The starting design was a 65-residue minibinder, two helices joined by a loop, set against a TetR family transcriptional regulator from Variovorax sp. YR216. Everything said here about structures and binding comes from computation, and none of it was measured.

Target sequence: MSEVARVAGMSVGQIYRYFPSKDAIVLAIVNDIVERRIARMASHPDSPATPERLSSRAVEWDARHREDAILMFEISAEATRNPEIAQMVRQADQRSQLEARRKMMRRFPDLTEAQAAARCEAIAVLIEGTVARRMTQLQAPREEMLALYEKVIAAINGA

Starting design: MSDEELLEEFFRQARRIILRHMLRFPSWADPDGLDFDRMNPEEQAGYRELEREYNALSERFRRMA

Structure prediction before any mutation:
């Protein structure tokens, strides 16, 4: 029997013991989400925050993005009452924003760090607000939303 | 997919299922704290949901092994 078959055959009570604490589980999940975000930034020359990609996210919701968003909302709510989790969320955001700023300054070499940070914050607000709005149903025509998001993202990036 | 990659993916998905339920029930944070008979009715219903989701994951990965 393979190791995978043996481990997957354990009861939920047995597998629970593989996870030494809630904080350890949260840290592993947060790191996994951030590492995937960074990998997406690295695999796309223009950034995952391109007008097209953000515009698509504004009107479409796939299972993976929904699952990650739900977990991050739950973790963020816990962070309001758990200082160790709050620190994990802050450190994860710092890692993600550092990579976003590096890409922003590579695309726009004349930006100061402050200018790049401001653009990355604005893009993060747009992404996070968009994700939060998809917890409910989109009430605007898809094509109108796509057009507006393209204009907003271009304005943030100085167009 | 190698056995190592399958195992890593199993643990990744298992962690997500478990955390979602632990965030609903802070008393479950202790690794030794999952005792169905000491749970109130809301916690018992949550544990049955956790079992259902985990068992579906378990079955899927055993078939892939």
């Amino acid at each position: 029997m393979s190791e995978v078959a043996r481990v997957a055959g354990m009861s939920v009570g047995q597998i629970y013991r593989y996870f030494p604490s809630k904080d350890a589980i949260v840290l592993a999940i947060v790191n996994d989400i951030v590492e995937r975000r960074i990998a997406r930034m690295a695999s796309h020359p223009d950034s995952p925050a391109t007008p097209e990609r953000l515009s698509s996210r504004a009107v479409e919701w796939d299972a993976r993005h929904r699952e990650d968003a739900i977990l991050m909302f739950e973790i963020s709510a816990e962070a309001t009452r758990n200082p160790e989790i709050a620190q994990m969320v802050r450190q994860a955001d710092q890692r993600s924003q550092l990579e976003a700023r590096r890409k922003m300054m590579r695309r726009f070499p004349d930006l100061t760090e402050a200018q790049a940070a401001a653009r990355c914050e604005a893009i993060a607000v747009l992404i996070e607000g968009t994700v939060a709005r998809r917890m409910t149903q989109l009430q605007a025509p898809r094509e109108e939303m796509l057009a507006l998001y393209e204009k907003v993202i271009a304005a943030i990036n100085g167009a | 997919m190698s056995d190592e990659e399958l195992l890593e993916e199993f643990f990744r998905q298992a962690r997500r299922i478990i955390l979602r339920h632990m965030l609903r029930f802070p008393s479950w944070a202790d690794p030794d704290g999952l005792d169905f008979d000491r749970m109130n009715p809301e916690e018992q219903a949550g544990y049955r949901e956790l079992e259902r989701e985990y068992n579906a994951l378990s079955e899927r990965f055993r078939r892939m092994a």

The binder's first helix lay along a largely hydrophobic stretch of the target, running from Val4 and Val7 past Ile15 and Phe19 to Ile29 and Ile75. Arginines on that helix paired with the target's Asp32, Glu67 and Asp68. The binder's loop passed over the target's Tyr16, and its second helix came back across Val12 and Ala8. Each variant carried one mutation and was compared with the working design, meaning the best one up to that point.

The first variant changed tyrosine 54 to glycine, and the modelled interaction got weaker. From the second helix, the tyrosine had hydrogen-bonded to the backbone of the target's Met10 and packed against Met10, Ser11, Val12 and Ile15. Glycine made no lasting contact. Losing both the ring and its hydroxyl probably cost more than the new packing elsewhere could repay.

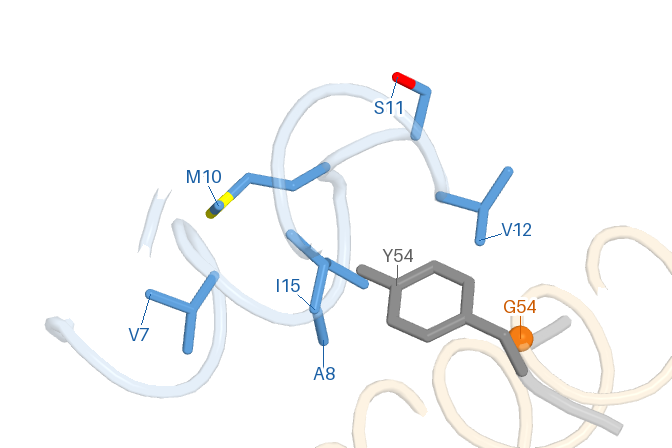
Tyrosine 54 to glycine near the target's Met10, Ser11, Val12 and Ile15, with the old side chain gray, the new one orange and target residues blue. In every panel, a dashed line is a polar contact in that particular model; some don't hold up in repeat predictions, and the text doesn't count them.

Trimming leucine 6 to alanine, early in the first helix, left predicted binding about the same. Alanine still reached the target's Val4, and the binder's Phe61 replaced Ala65 against that valine. A large side chain seemed unnecessary here.

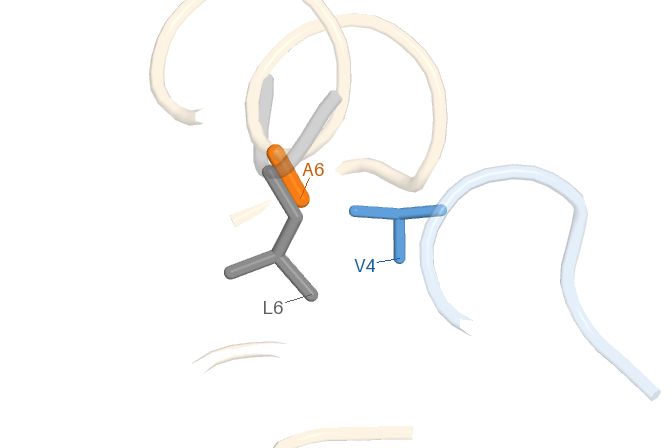
Leucine 6 to alanine beside the target's Val4.

Arginine 12 to histidine also made no real difference to the prediction. The arginine's salt bridge to the target's Asp32 became a hydrogen bond, and the binder's Arg16 lost its own bridge to that residue. However, the mutation also removed a positive charge from beside the target's Arg36, so the effects may have cancelled.

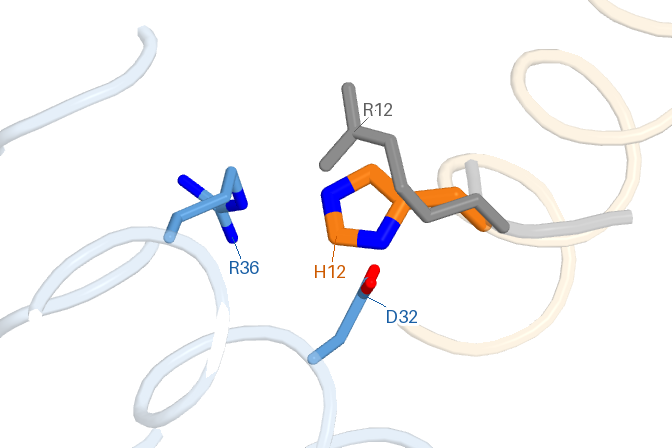
Arginine 12 to histidine with the target's Asp32 and Arg36.

With alanine 14 changed to glutamine, the design was a poorer predicted binder, and it could not be placed on the target with confidence. The alanine, in the first helix, had only grazed the target's Phe19. A longer, polar side chain may not fit there, but without a reliable structure that remains a guess.

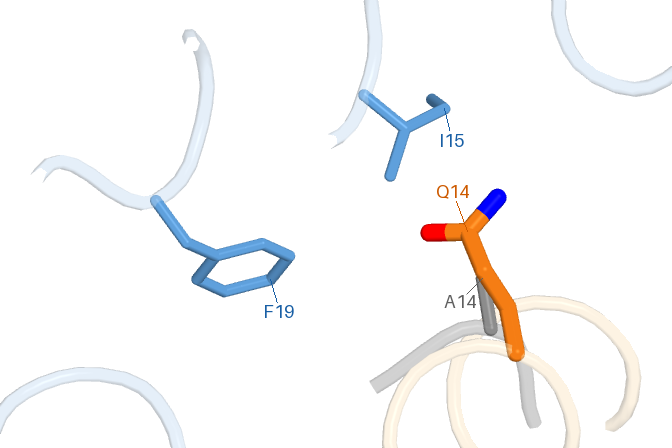
Alanine 14 to glutamine near the target's Ile15 and Phe19.

Replacing aspartate 3 with threonine had a neutral predicted effect. At the tip of the first helix, aspartate had brushed the target's Ser2 and Val4, and threonine touched Glu3 and Val4 just as lightly. Neither appeared to contribute much.

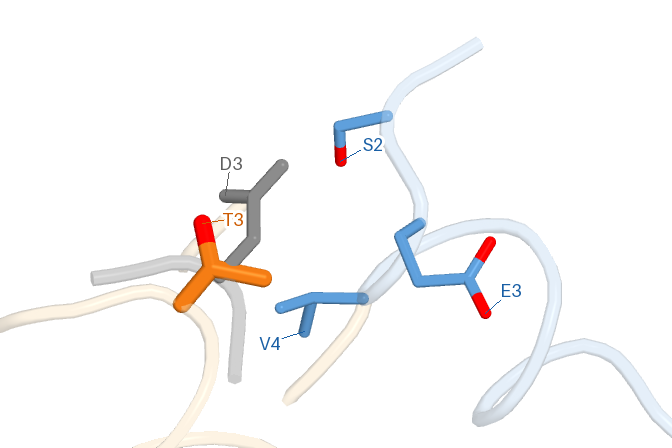
Aspartate 3 to threonine by the target's Ser2, Glu3 and Val4.

Next came leucine 23 to phenylalanine, and the modelled interface improved. At the far end of the first helix, leucine had rested on the target's Glu74, whereas the ring lay against Lys22 and Glu78. The larger, flat side chain plausibly covered more of the carbon stems of these charged residues. The binder's Arg16 also gained a salt bridge to the target's Glu67, although some packing on Ile15 and Ile29 was lost. This variant became the working design.

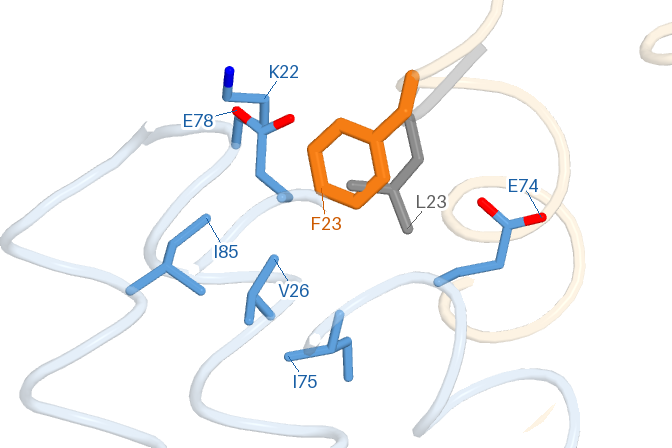
Leucine 23 to phenylalanine among the target's Lys22, Glu74, Ile75 and Glu78.

One helical turn back, leucine 19 to phenylalanine kept the modelled interaction level. The ring retained the target's Ile29, Leu71 and Ile75, gave up Ile25, and picked up Val26 and Glu74. This hydrophobic patch apparently accommodated either residue, and leucine stayed.

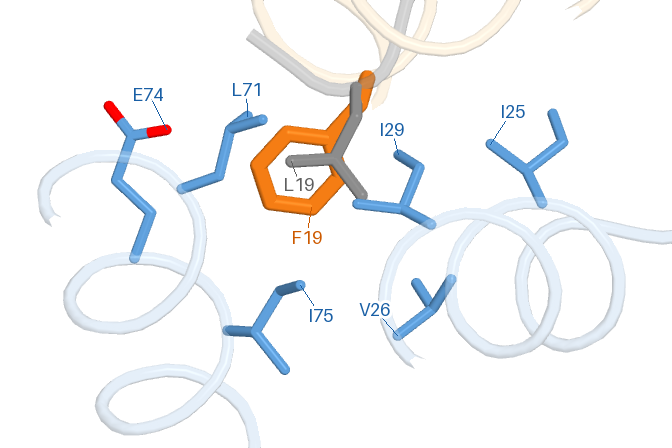
Leucine 19 to phenylalanine against the target's Ile25, Val26, Ile29, Leu71 and Ile75.

In the loop, leucine 34 was changed to valine, with a negative predicted effect. Leucine had packed on the target's Tyr16, while valine held no consistent contact. Being one carbon shorter and branched close to the backbone, it probably could not reach the ring.

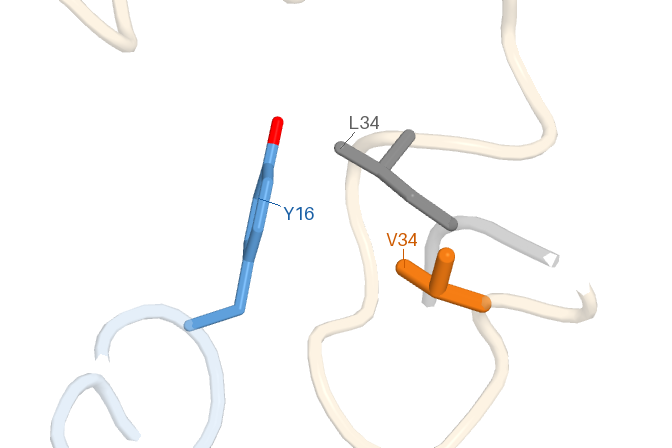
Leucine 34 to valine near the target's Tyr16.

Predicted binding hardly moved when phenylalanine 11 became tyrosine. Both rings sat in the middle of the first helix against the target's Val7, Tyr18 and Phe19. The added hydroxyl found no hydrogen-bonding partner on the target and seemed to do no harm.

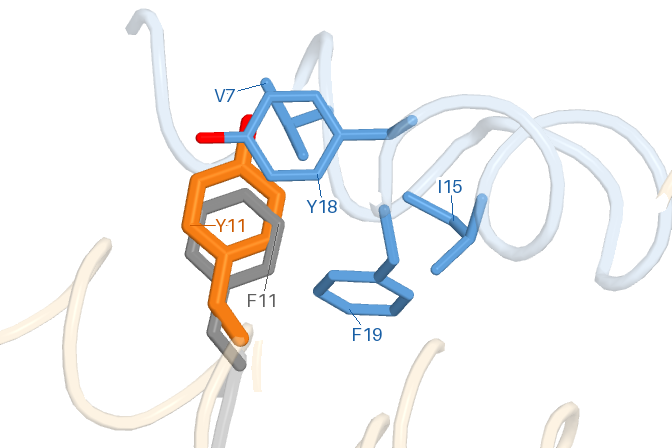
Phenylalanine 11 to tyrosine with the target's Val7, Tyr18 and Phe19.

Mutating arginine 16 to phenylalanine weakened the modelled interaction. The arginine had formed salt bridges with the target's Asp32, Glu67 and Asp68 while packing on Glu67 and Leu71. Phenylalanine kept only Leu71. This acidic cluster likely favors a positive side chain, even with the target's Arg36 close by.

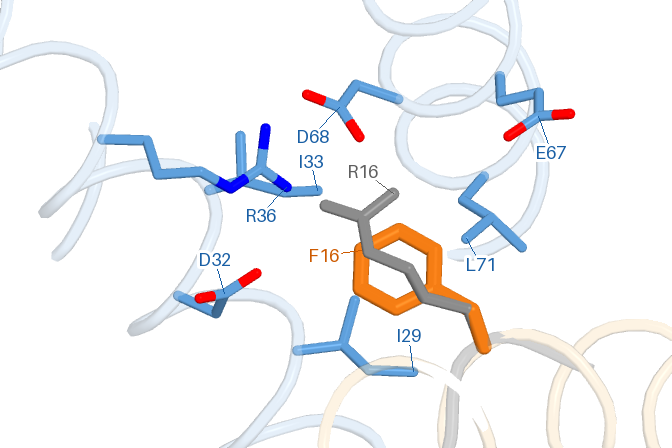
Arginine 16 to phenylalanine facing the target's Asp32, Glu67, Asp68 and Leu71.

Leucine 34 to asparagine gave a poorer predicted binder. Asparagine did touch the target's Tyr16, and some packing was gained elsewhere, so lost contacts cannot account for the result. Taken with the valine variant, it suggests that this loop position needs both reach and hydrophobic character, which leucine combines.

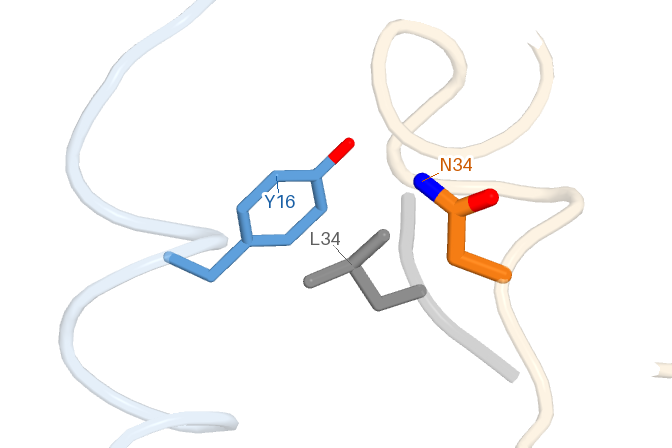
Leucine 34 to asparagine beside the target's Tyr16.

Swapping arginine 20 for tryptophan produced no clear change in the modelled interface. The indole kept arginine's contact with the target's Leu71 and added Ile70. Meanwhile, the binder's Arg16 lost its salt bridges to the target's Asp32 and Glu67, which may have offset the extra packing.

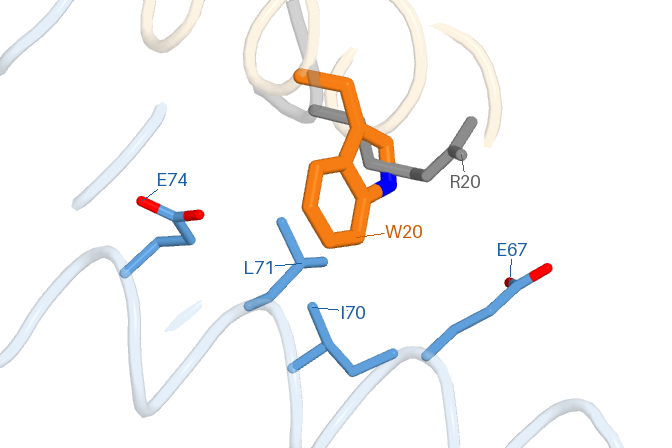
Arginine 20 to tryptophan near the target's Glu67, Ile70 and Leu71.

The modelled interface deteriorated when tyrosine 54 was changed to histidine. Histidine preserved the hydrogen bond to the backbone of the target's Met10 and still touched Ser11, Val12 and Ile15, but it no longer packed on Met10. As with glycine, the likely problem was reduced coverage of this patch, since keeping the hydrogen bond was not enough.

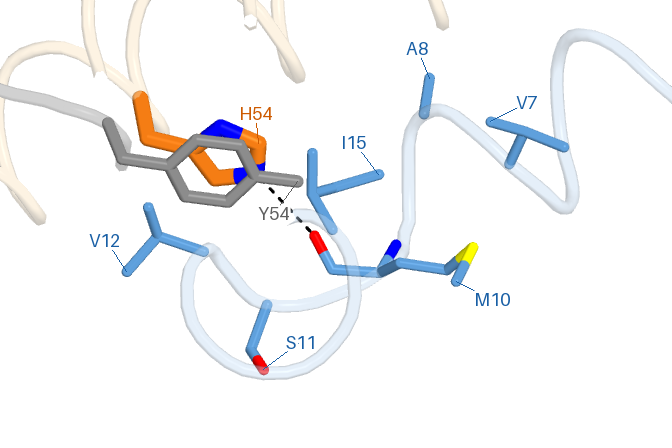
Tyrosine 54 to histidine against the target's Met10, Ser11, Val12 and Ile15.

A turn further along the second helix, serine 58 to alanine was neutral for predicted binding. Serine's hydrogen bond to the backbone of the target's Ala8 gave way to simple packing on that residue. The binder's Arg62 took up a hydrogen bond to the same backbone, perhaps making up the difference.

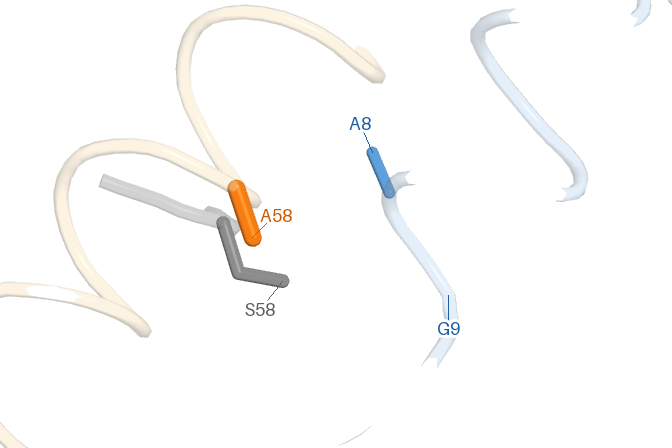
Serine 58 to alanine next to the target's Ala8 and Gly9.

For aspartate 3 to histidine, the predicted effect was negative. Histidine packed on the target's Glu3 and Val4, more contact than aspartate or threonine had made, so the local picture does not explain the outcome. Further away, the binder's Arg16 lost the target's Glu67 and its Phe23 traded Glu78 for Ile75, which may reflect a shift of the whole helix.

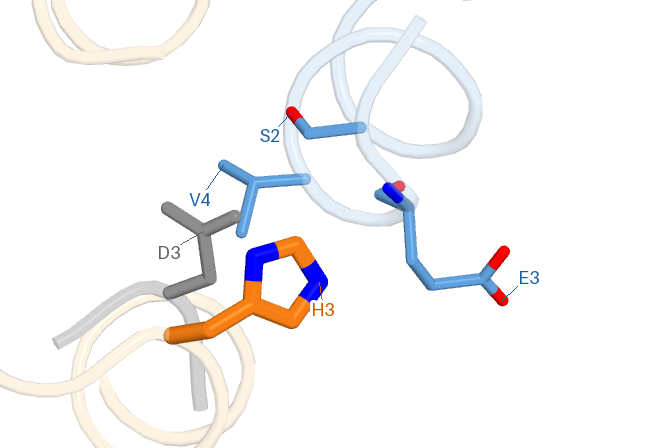
Aspartate 3 to histidine by the target's Ser2, Glu3 and Val4.

Changing histidine 21 to phenylalanine made the modelled interaction stronger. Neither side chain kept up contact with the target, so any benefit was presumably indirect, perhaps through how the first helix settled against the loop. The binder's Arg16, Met22 and Phe23 gained packing on the target's Ile29, Tyr16 and Ile75, respectively. The last two gains had also appeared with histidine at position 3, so they are an incomplete explanation. The mutation joined Phe23 in the working design.

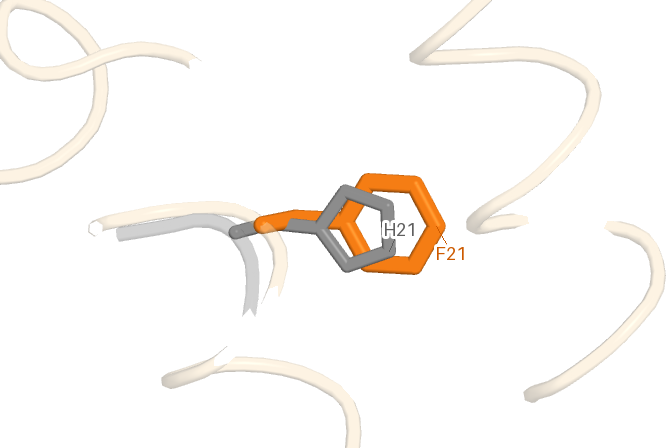
Histidine 21 to phenylalanine, with no target residue close enough to be drawn.

Tryptophan 28 to leucine, in the loop, left the prediction essentially unchanged. This position hydrogen-bonded to the target's Tyr16 through its own backbone, which leucine could do equally well. That probably explains why the large indole was dispensable, though the working design retained it.

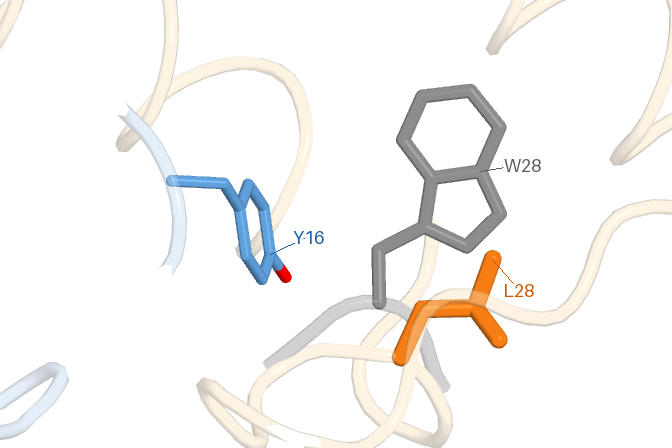
Tryptophan 28 to leucine near the target's Tyr16.

Going from phenylalanine 10 to glycine yielded a poorer predicted binder. The ring had covered the target's Val7, Ala8 and Ile15, and glycine left no stable contact in its place. The binder's Arg62 also came away from the target's Ala8. Lost hydrophobic packing is the simplest reading, although glycine may also have loosened the first helix.

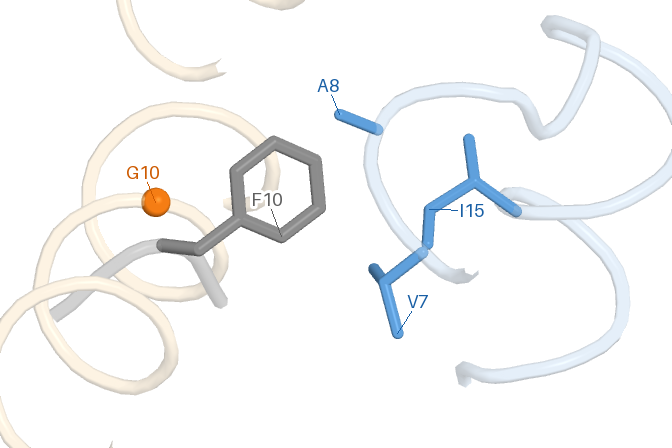
Phenylalanine 10 to glycine over the target's Val7, Ala8 and Ile15.

When phenylalanine 11 was changed to leucine, the predicted effect was positive. Leucine kept the target's Tyr18 and Phe19 but let go of Val7 and Ile15, so the gain did not come from touching more residues. Since tyrosine had been no better than phenylalanine, a smaller aliphatic side chain may simply fit more comfortably against the target's two rings. This mutation was kept.

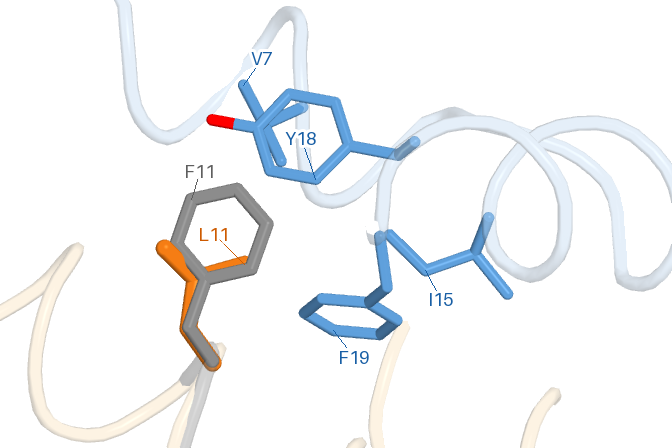
Phenylalanine 11 to leucine with the target's Val7, Ile15, Tyr18 and Phe19.

That variant was the best overall, combining leucine 23 to phenylalanine, histidine 21 to phenylalanine and phenylalanine 11 to leucine. It was a far better predicted binder than the starting design, and its interface was modelled with confidence.

Final design: MSDEELLEEFLRQARRIILRFMFRFPSWADPDGLDFDRMNPEEQAGYRELEREYNALSERFRRMA

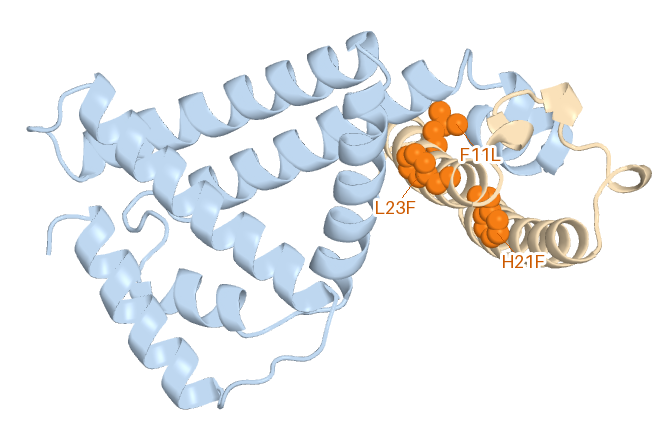
The whole final complex, with the target pale blue, the binder pale orange and the side chains that differ from the start as orange spheres.

For this target, the predictions favored well-fitted hydrophobic side chains at a few binder positions. These were Phe10 over the target's Val7 and Ala8, Leu11 against Tyr18 and Phe19, Leu34 on Tyr16, and Phe23, which ended up on Glu74 and Ile75. The binder's Tyr54 supplied both broad packing around the target's Val12 and a hydrogen bond to the backbone of Met10. Binder position 19 accepted leucine or phenylalanine, and phenylalanine at 21 helped without steady contact. Among charged residues, the clearest preference was for the binder's Arg16 facing the target's Asp32 and Asp68. The binder's Arg15, Ile18 and Met22 also sat in the interface but were never varied.

Binder positions 6, 12, 20, 28 and 58 tolerated the replacements tried. The predictions argued against shrinking Phe10 or Tyr54, making Leu34 shorter or polar, replacing Arg16 with an uncharged ring, or putting histidine at position 3. With less structural certainty, they also favored leaving Ala14 small.